Shaping a small binder for a DUF4160 protein

A phenylalanine sits on a surface strand of our target, its flat, oily ring available to a partner. The target is a bacterial DUF4160 domain-containing protein, and the sequence here may be just one domain of it. The binder is a miniprotein of 67 residues. All the structures and binding effects we will discuss are computed predictions, and none is an experimental measurement.

Here is the target: MPTVFQIGPYRFLFYASDGDEPIHIHVKREDNMAKFWIHPIRLAFNIGFSPHELRDIEKLIEENKTHVERKWNEFFGRC

And here is the starting binder: MKIAEVVRLLVRKLKLSPRKALKYAREMLREARGEPQVIEIEGRRYIYMIDAEGEAYLAPAEAAQAA

Backbone model:
């Protein structure tokens, strides 16, 4: 699956195997990766991001929540 | 090849010898489930993931409660 979107150094993406889980998004930068649930927005796990980065990432997800929801439905069978 | 990428990550990020890096990379790939997992490397705990594209992510596990 390709990148859903990229903002600055952060790539936001879905993995194909995740369609049966609640809506979420992965974010990666270099060797770091995190997963956030969307309903509500909440960190699921973090590999390597600092607390400052996690807060910045959460804000980016909040600002793009509707786009994430639209793309999730597009990729996982709402269309 | 996925194992070479994991070996390189371990050497770069943890400064392991190539031989130790290979040992741990084999374990990480053998046990990989596409989700976060814990491995102990040289007395320290790390969280890692091998994603569906074969890319590896690794960081120290949260600081121990030993203080």
């Amino acid at each position: 699956m390709p990148t859903v979107f990229q903002i600055g150094p952060y790539r936001f993406l879905f993995y194909a195997s995740d369609g049966d889980e609640p809506i979420h998004i992965h974010v990666k930068r270099e060797d770091n990766m995190a997963k956030f649930w969307i309903h509500p927005i909440r960190l699921a796990f973090n590999i390597g991001f600092s607390p400052h980065e996690l807060r910045d990432i959460e804000k980016l997800i909040e600002e793009n929540k509707t786009h994430v929801e639209r793309k999730w439905n597009e990729f996982f069978g709402r269309c | 090849m996925k194992i070479a990428e994991v070996v390189r990550l371990l050497v770069r990020k943890l400064k392991l010898s190539p031989r130790k890096a290979l040992k741990y990379a084999r374990e990480m790939l053998r046990e990989a489930r596409g989700e976060p997992q814990v491995i102990e490397i040289e007395g320290r705990r790390y969280i890692y993931m091998i994603d569906a594209e074969g890319e590896a992510y690794l960081a120290p596990a949260e600081a121990a409660q030993a203080a």

That phenylalanine is the target's Phe45, which forms a hydrophobic patch with Met33 and Ile47. Nearby, the target offers a positive Lys28 on a strand, and a negative Asp31 and an aromatic Tyr15 in loops. The binder meets this site mainly with its second and third strands and its first helix. Both chains have an Ile47, so keep an eye on whose is whose. Each design is built from the best one so far, which we call the working design, and is compared with it.

We begin with M49Y and A52P together. The binder's Met49, on its second strand, rests against the target's Phe45, while its Ala52, in the following loop, only grazes the target's Tyr15. The modeled complex suggests that this pair tightens binding, and both changes enter the working design. Tyr49 spreads across the target's His26, Met33, Phe45 and Ile47, and Pro52 settles against Tyr15. The binder's Glu53 also gains a hydrogen bond to the backbone of the target's Met1, while the binder's Tyr57 stops packing against the target's Lys28. The broad ring probably covers more of the patch and proline may stiffen the loop, but we cannot divide the credit.

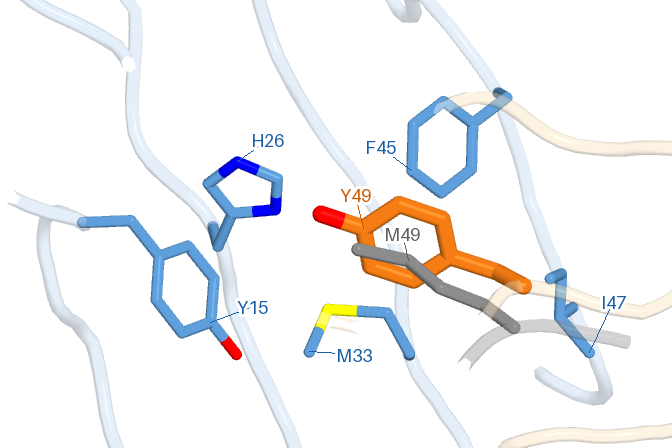
M49Y is shown near the target's His26, Met33, Phe45 and Ile47, with the old side chain in gray, the new one in orange and target residues in blue. Here and below, any dashes link polar atoms that lie close in one sampled model; the text counts only contacts that most of the models share.

Next come D51N and L58Y. The binder's Asp51, on the second strand, lies against the target's Tyr15 and hydrogen-bonds to it, and its Leu58, on the third, brushes the target's Asp31 and Ile47. Under these changes, the interface is predicted to become far weaker. The binder can no longer be placed reliably, so there are no new contacts to read. The lost charge, the bulky ring or both could be responsible.

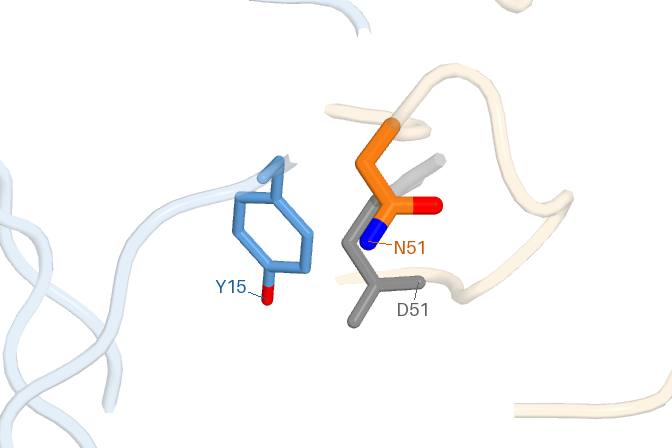
D51N appears beside the target's Tyr15, with the variant laid onto the working design's pose.

Now take D51E with E53R. The binder's Asp51 has its bond to the target's Tyr15, and its loop residue Glu53 touches that same ring while bonding to the target's Met1. What happens to predicted binding is that it goes down sharply. Glu51 keeps the hydrogen bond and even adds a salt bridge to the target's Lys28, but Arg53 merely leans on Met1, and the binder's Pro52 comes off Tyr15. The longer acid may displace the loop, although the charge reversal could also matter.

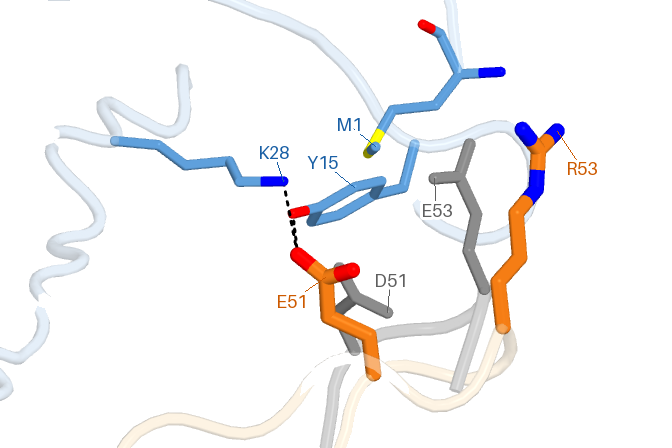
D51E and E53R are shown with the target's Met1, Tyr15 and Lys28.

Another design combines I47A and Y57K. The binder's Ile47, on the second strand, meets the target's Ile47. The binder's Tyr57, on the third, hydrogen-bonds to the target's Lys28 and lies across Asp31, Asn32, Met33 and Ile47. If this pair is introduced, the computed verdict for binding is severe impairment. No dependable arrangement of the complex emerges. Both changes remove hydrophobic surface, and the new lysine may be repelled by the target's Lys28, but their effects are not separated here.

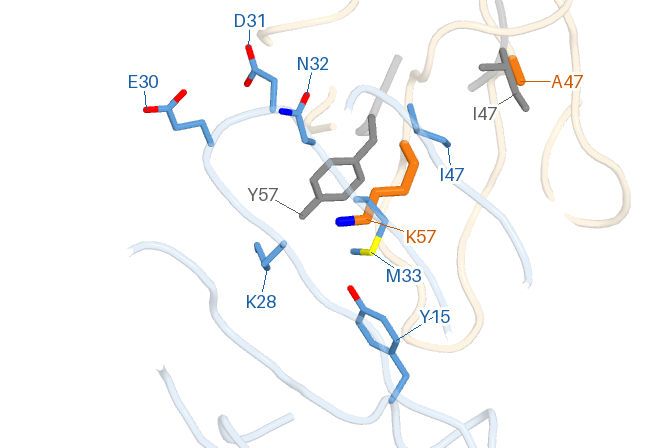
Y57K and I47A are overlaid on the working design's pose, near the target's Lys28, Asp31, Asn32, Met33 and Ile47.

Consider Y49R on its own. The binder's Tyr49 covers the target's His26, Met33, Phe45 and Ile47. The expected consequence of this change is that binding worsens greatly, and the binder finds no convincing position on the target. Methionine and tyrosine can both lie on an oily surface, whereas arginine's charged tip is costly to take out of water, which is the likely trouble.

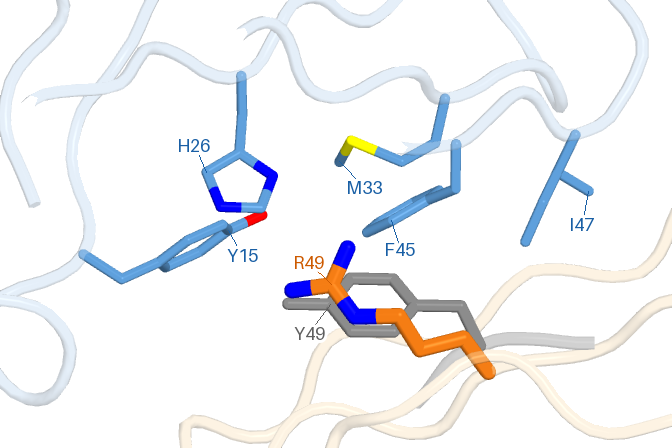
Y49R is overlaid on the working design's pose, beside the target's His26, Met33, Phe45 and Ile47.

Back in the loop, E53Q replaces the binder's Glu53, which bonds to the backbone of the target's Met1 and rests on Tyr15. The modeled complex suggests that binding is essentially unchanged, so the working design keeps its glutamate. Gln53 gives up both contacts and only skims the target's Pro2. Those contacts apparently contribute little.

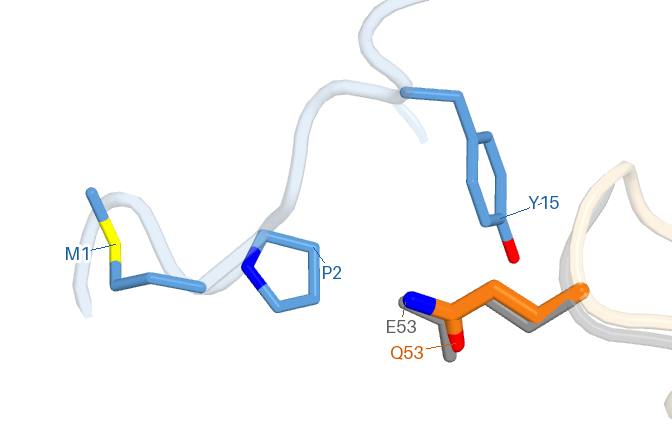
E53Q is shown with the target's Met1, Pro2 and Tyr15.

E53H puts a ring in place of the same glutamate, next to the target's Met1 and Tyr15. Under this change, the predicted interface becomes neither appreciably stronger nor weaker, and we keep Glu53. His53 lies against Tyr15 without the bond to Met1. This position seems to accept several polar side chains, with or without a negative charge.

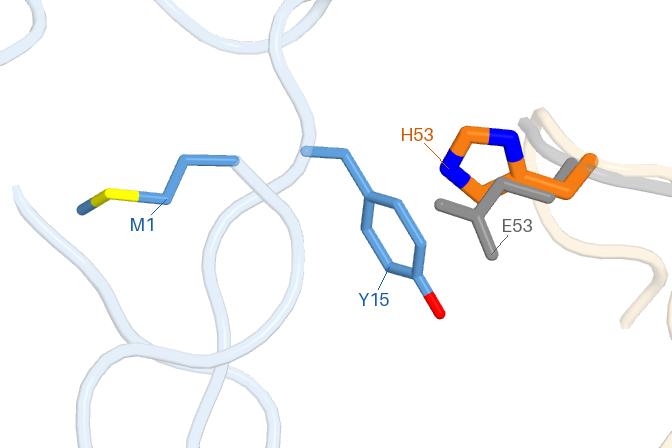
E53H is shown with the target's Met1 and Tyr15.

D51L makes the binder's Asp51, the hydrogen-bond partner of the target's Tyr15, hydrophobic. What happens to computed binding is that it goes down. Leu51 still touches the ring but cannot bond to it. The binder's Pro52 also loses its contact with Tyr15, and its Glu53 loses the bond to the target's Met1. With this position changed alone, we can infer that the short, polar aspartate helps seat the loop.

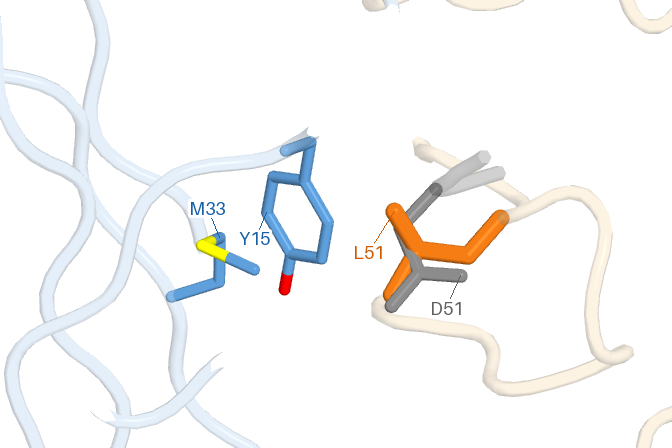
D51L is shown with the target's Tyr15 and Met33.

On the third strand, A59S adds a hydroxyl to the binder's Ala59, which sits against the target's Ile47. If serine is introduced, the predicted verdict for binding is no real change, and alanine stays. Ser59 makes the same contact, presumably because it is nearly as small.

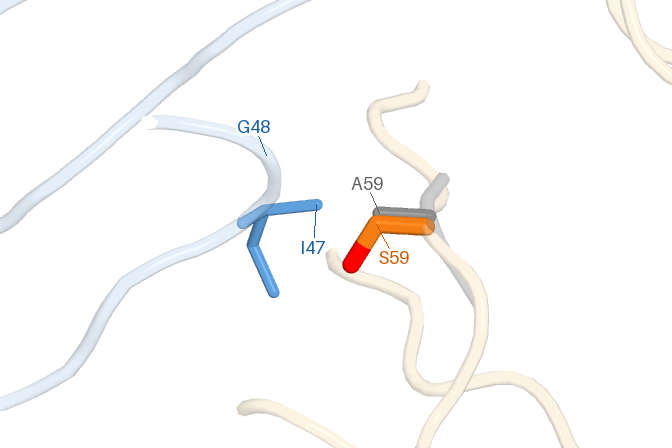
A59S is shown with the target's Ile47 and Gly48.

Now pair Y57M with A59T. The binder's Tyr57 bonds to the target's Lys28 and spans Asp31, Asn32, Met33 and Ile47, the last of which the binder's Ala59 also touches. For this pair, the modeled consequence is that binding worsens greatly. There is no trustworthy complex to inspect. Methionine lacks tyrosine's ring and hydroxyl, as lysine did, but branched threonine might also crowd its neighbors, so neither change can take all the blame.

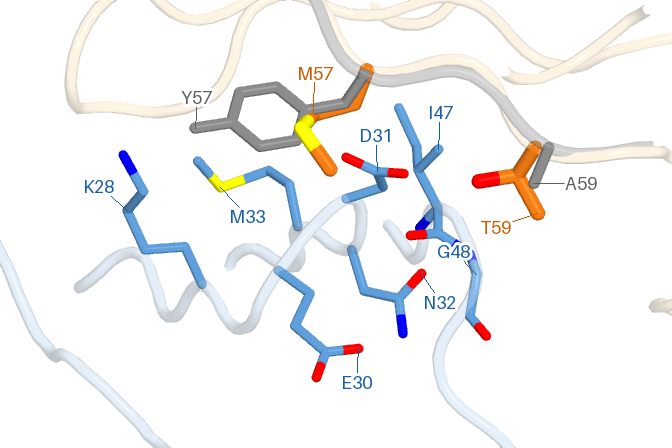
Y57M and A59T are overlaid on the working design's pose, near the target's Lys28, Asp31, Met33 and Ile47.

L58I moves a branch point in the binder's Leu58, the third-strand residue that brushes the target's Asp31 and Ile47. The modeled complex suggests that this tightens binding, and Ile58 joins the working design. The contacts do not explain it: Ile58 only grazes the target's Ile47, and the binder's Glu53 loses its bond to the target's Met1. Side chains that branch next to the backbone tend to favor strands, so isoleucine may steady the strand that carries the binder's Tyr57 and Ala59.

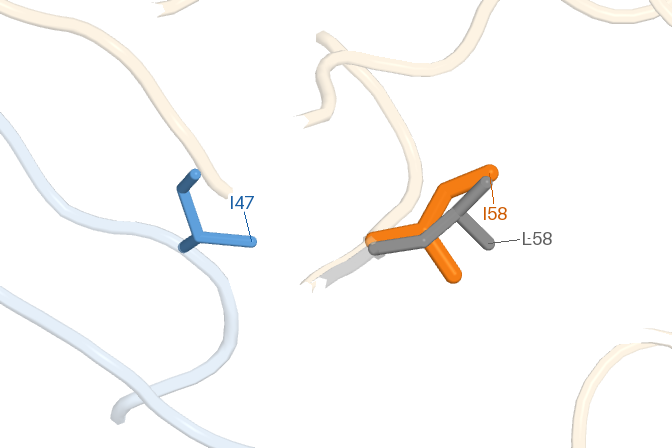
L58I is shown with the target's Ile47.

Over on the first helix, L9Q replaces the binder's Leu9, which leans on the target's Asp31. Under this change, the interface is expected to become weaker. Gln9 hardly reaches Asp31, and the binder's Glu53 slips off the target's Tyr15. Even beside a charged residue, leucine's packing seems to be worth more than a polar group that finds no partner.

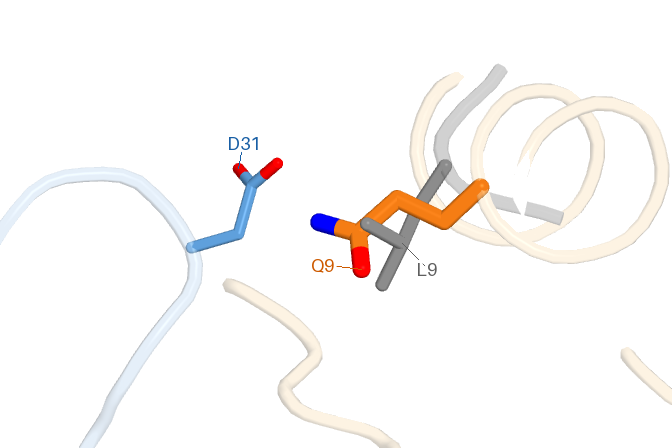
L9Q is shown with the target's Asp31.

P52L exchanges the binder's loop proline, which rests on the target's Tyr15, for leucine. What happens to predicted binding is that it falls a long way. Leu52 actually touches more of the target, reaching both Tyr15 and Ser17, although the binder's Glu53 loses its contact with Tyr15. Proline restricts the backbone, and that control of loop shape probably matters more than the extra surface.

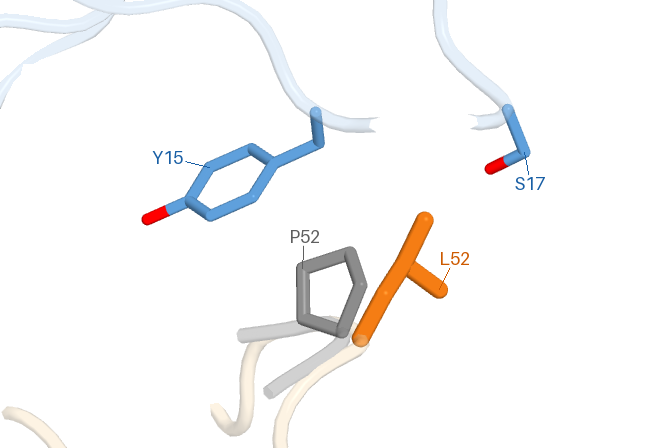
P52L is shown with the target's Tyr15 and Ser17.

In the binder's tail, Q65N shortens Gln65, which makes only glancing contact with the target's Asn46. If asparagine is introduced, the computed verdict is that binding stays about the same, and we keep glutamine. Asn65 touches Asn46 just as lightly, so there is probably little to lose. The binder's Glu53 again leaves the target's Tyr15, this time at no evident cost.

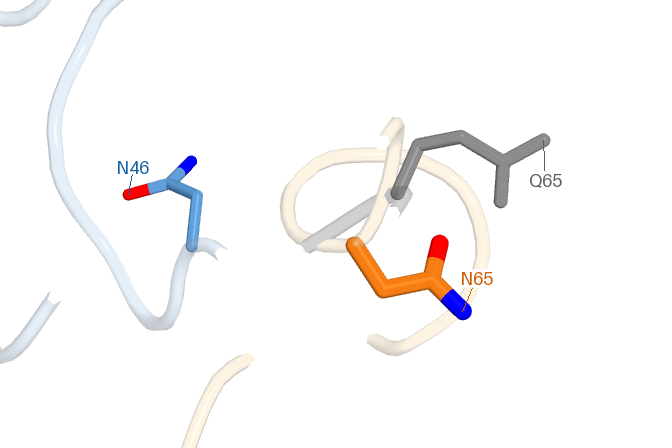
Q65N is shown with the target's Asn46.

One residue along, A66L enlarges the binder's Ala66, which has no consistent contact with the target. The predicted consequence is that binding improves, and Leu66 enters the working design. The leucine itself only brushes the target's Ala44 and Phe45, but look at its neighbors. The binder's Ala63 now makes a backbone-to-backbone hydrogen bond with the target's Gly48. Its Gln65 makes one with the target's Asn46, plus a further hydrogen bond to that residue. Leucine may encourage the tail to stretch along the target's strand, where the two backbones can pair.

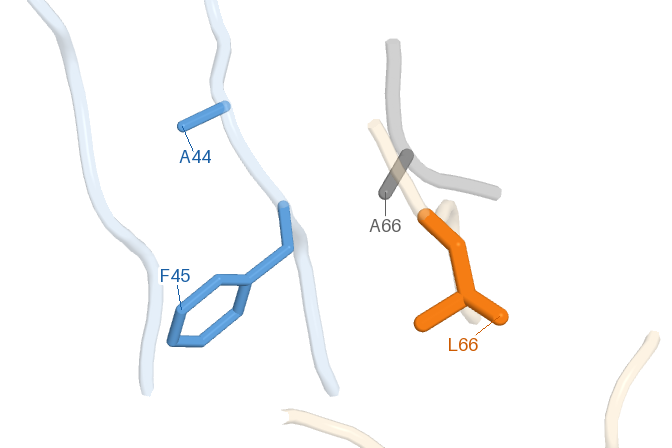
A66L is shown with the target's Ala44 and Phe45.

I58M takes us back to the third strand, where the binder's Ile58 lightly touches the target's Ile47. The modeled complex suggests that methionine loosens binding. Met58 grazes the target's Asp31 and Ile47, and the binder's Lys13 even gains a salt bridge to Asp31, so the contacts offer no explanation. The result does fit the idea that isoleucine braces this strand better than either leucine or flexible methionine.

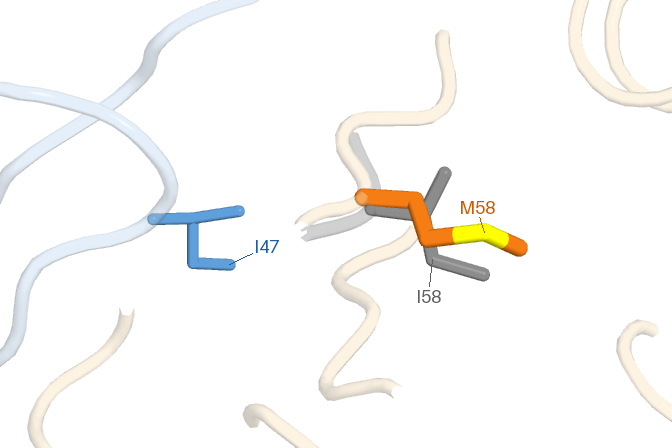
I58M is shown with the target's Ile47.

Next we have P52S with A64L. The binder's Pro52 lies against the target's Tyr15, and its Ala64, in the tail, skims the target's Asn46 and Ile47. Under these changes, the computed interface becomes weaker. Ser52 hydrogen-bonds to the target's Ser17 instead of resting on Tyr15, and Leu64 presses against Asn46. Meanwhile the binder's Ala63, Gln65 and Ala67 lose their backbone bonds to the target's Gly48, Asn46 and Ala44. A looser loop and an unpaired tail are both plausible causes.

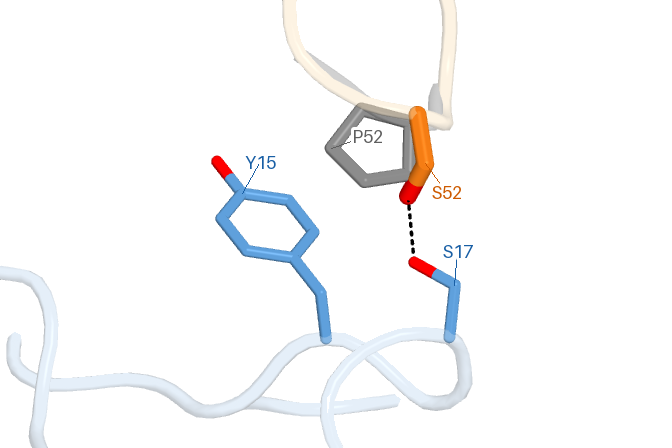
P52S is shown with the target's Tyr15 and Ser17.

L9Q now comes up in a working design that includes Leu66. The binder's Leu9 still rests against the target's Asp31. What happens to modeled binding is that it goes down. This time Gln9 keeps no lasting contact with the target, which suggests that the paired tail does not make the helix contact dispensable.

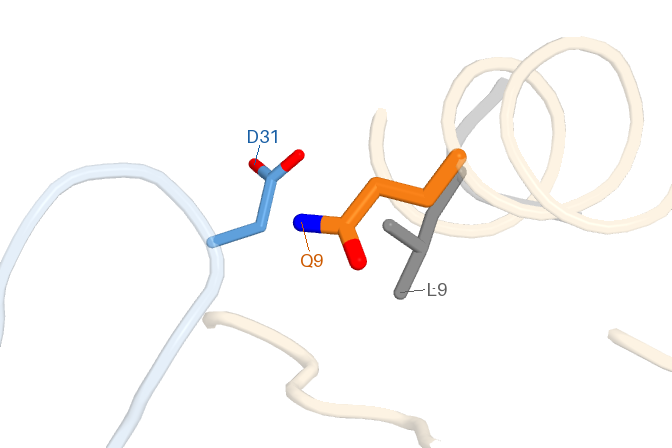
L9Q is shown with the target's Asp31 in the design carrying Leu66.

Then take P36M with Y48M. The binder's Pro36, in a loop, sits against the target's Phe45, and its Tyr48, on the second strand, just reaches the target's Ile47. If both are introduced, the predicted verdict for binding is severe impairment. Met36 touches the target's Phe45 and Ile47, while Met48 has no stable target contact. The binder's Gln65 also loses its packing and a hydrogen bond with the target's Asn46. The rigid proline, the tyrosine or both may support the shape that positions the tail.

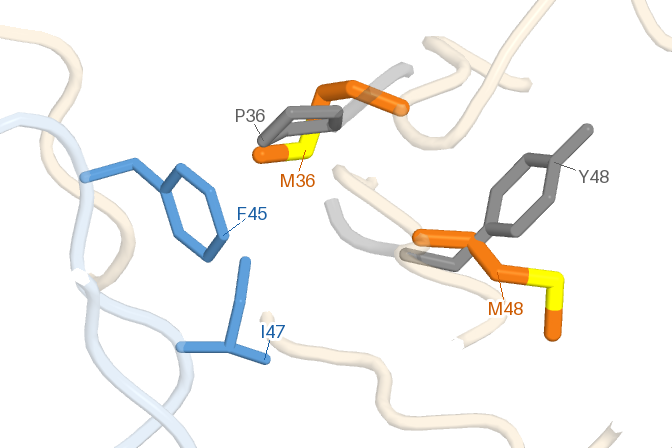
P36M and Y48M are shown with the target's Phe45 and Ile47.

The best design overall therefore carries M49Y, A52P, L58I and A66L. It is predicted to bind far better than the starting binder, and its interface is modeled with confidence.

Here is its sequence: MKIAEVVRLLVRKLKLSPRKALKYAREMLREARGEPQVIEIEGRRYIYYIDPEGEAYIAPAEAAQLA

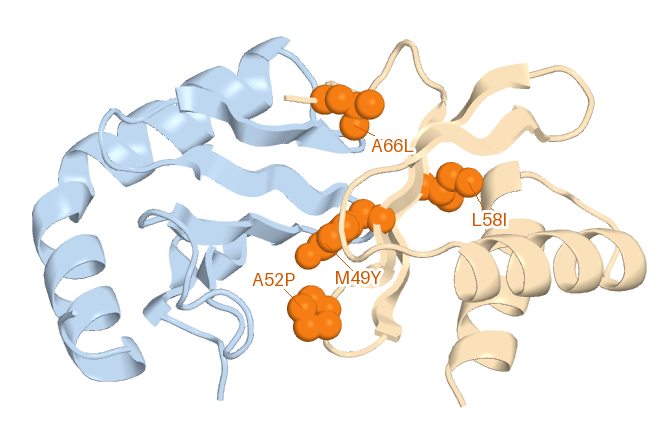
The whole final complex is shown with the target in pale blue, the binder in pale orange and the side chains that differ from the start as orange spheres.

So what does this target want from a binder? The predictions favor broad, uncharged cover over its Met33, Phe45 and Ile47. The binder supplies that with Tyr49 and Tyr57, flanked by Pro36, its own Ile47 and a small alanine or serine at position 59, although the evidence for binder positions 36, 47 and 57 comes only from paired changes. At the target's Tyr15, the predictions favor a short hydrogen-bonding Asp51 and a rigid Pro52. Around the rim, the best design keeps Glu55 and Tyr57 bonded to the target's Lys28, and a hydrophobic Leu9 and a positive Arg12 against the target's Asp31.

The predictions also reward binder residues that scarcely meet the target: isoleucine at 58, probably for bracing a strand, and leucine at 66, which comes with more backbone pairing along the tail. Binder position 53 tolerates glutamine or histidine. They argue against arginine over the oily patch, leucine in place of the binder's Asp51, glutamine in place of its Leu9, and giving up its Pro52, even when the replacement offers an extra contact.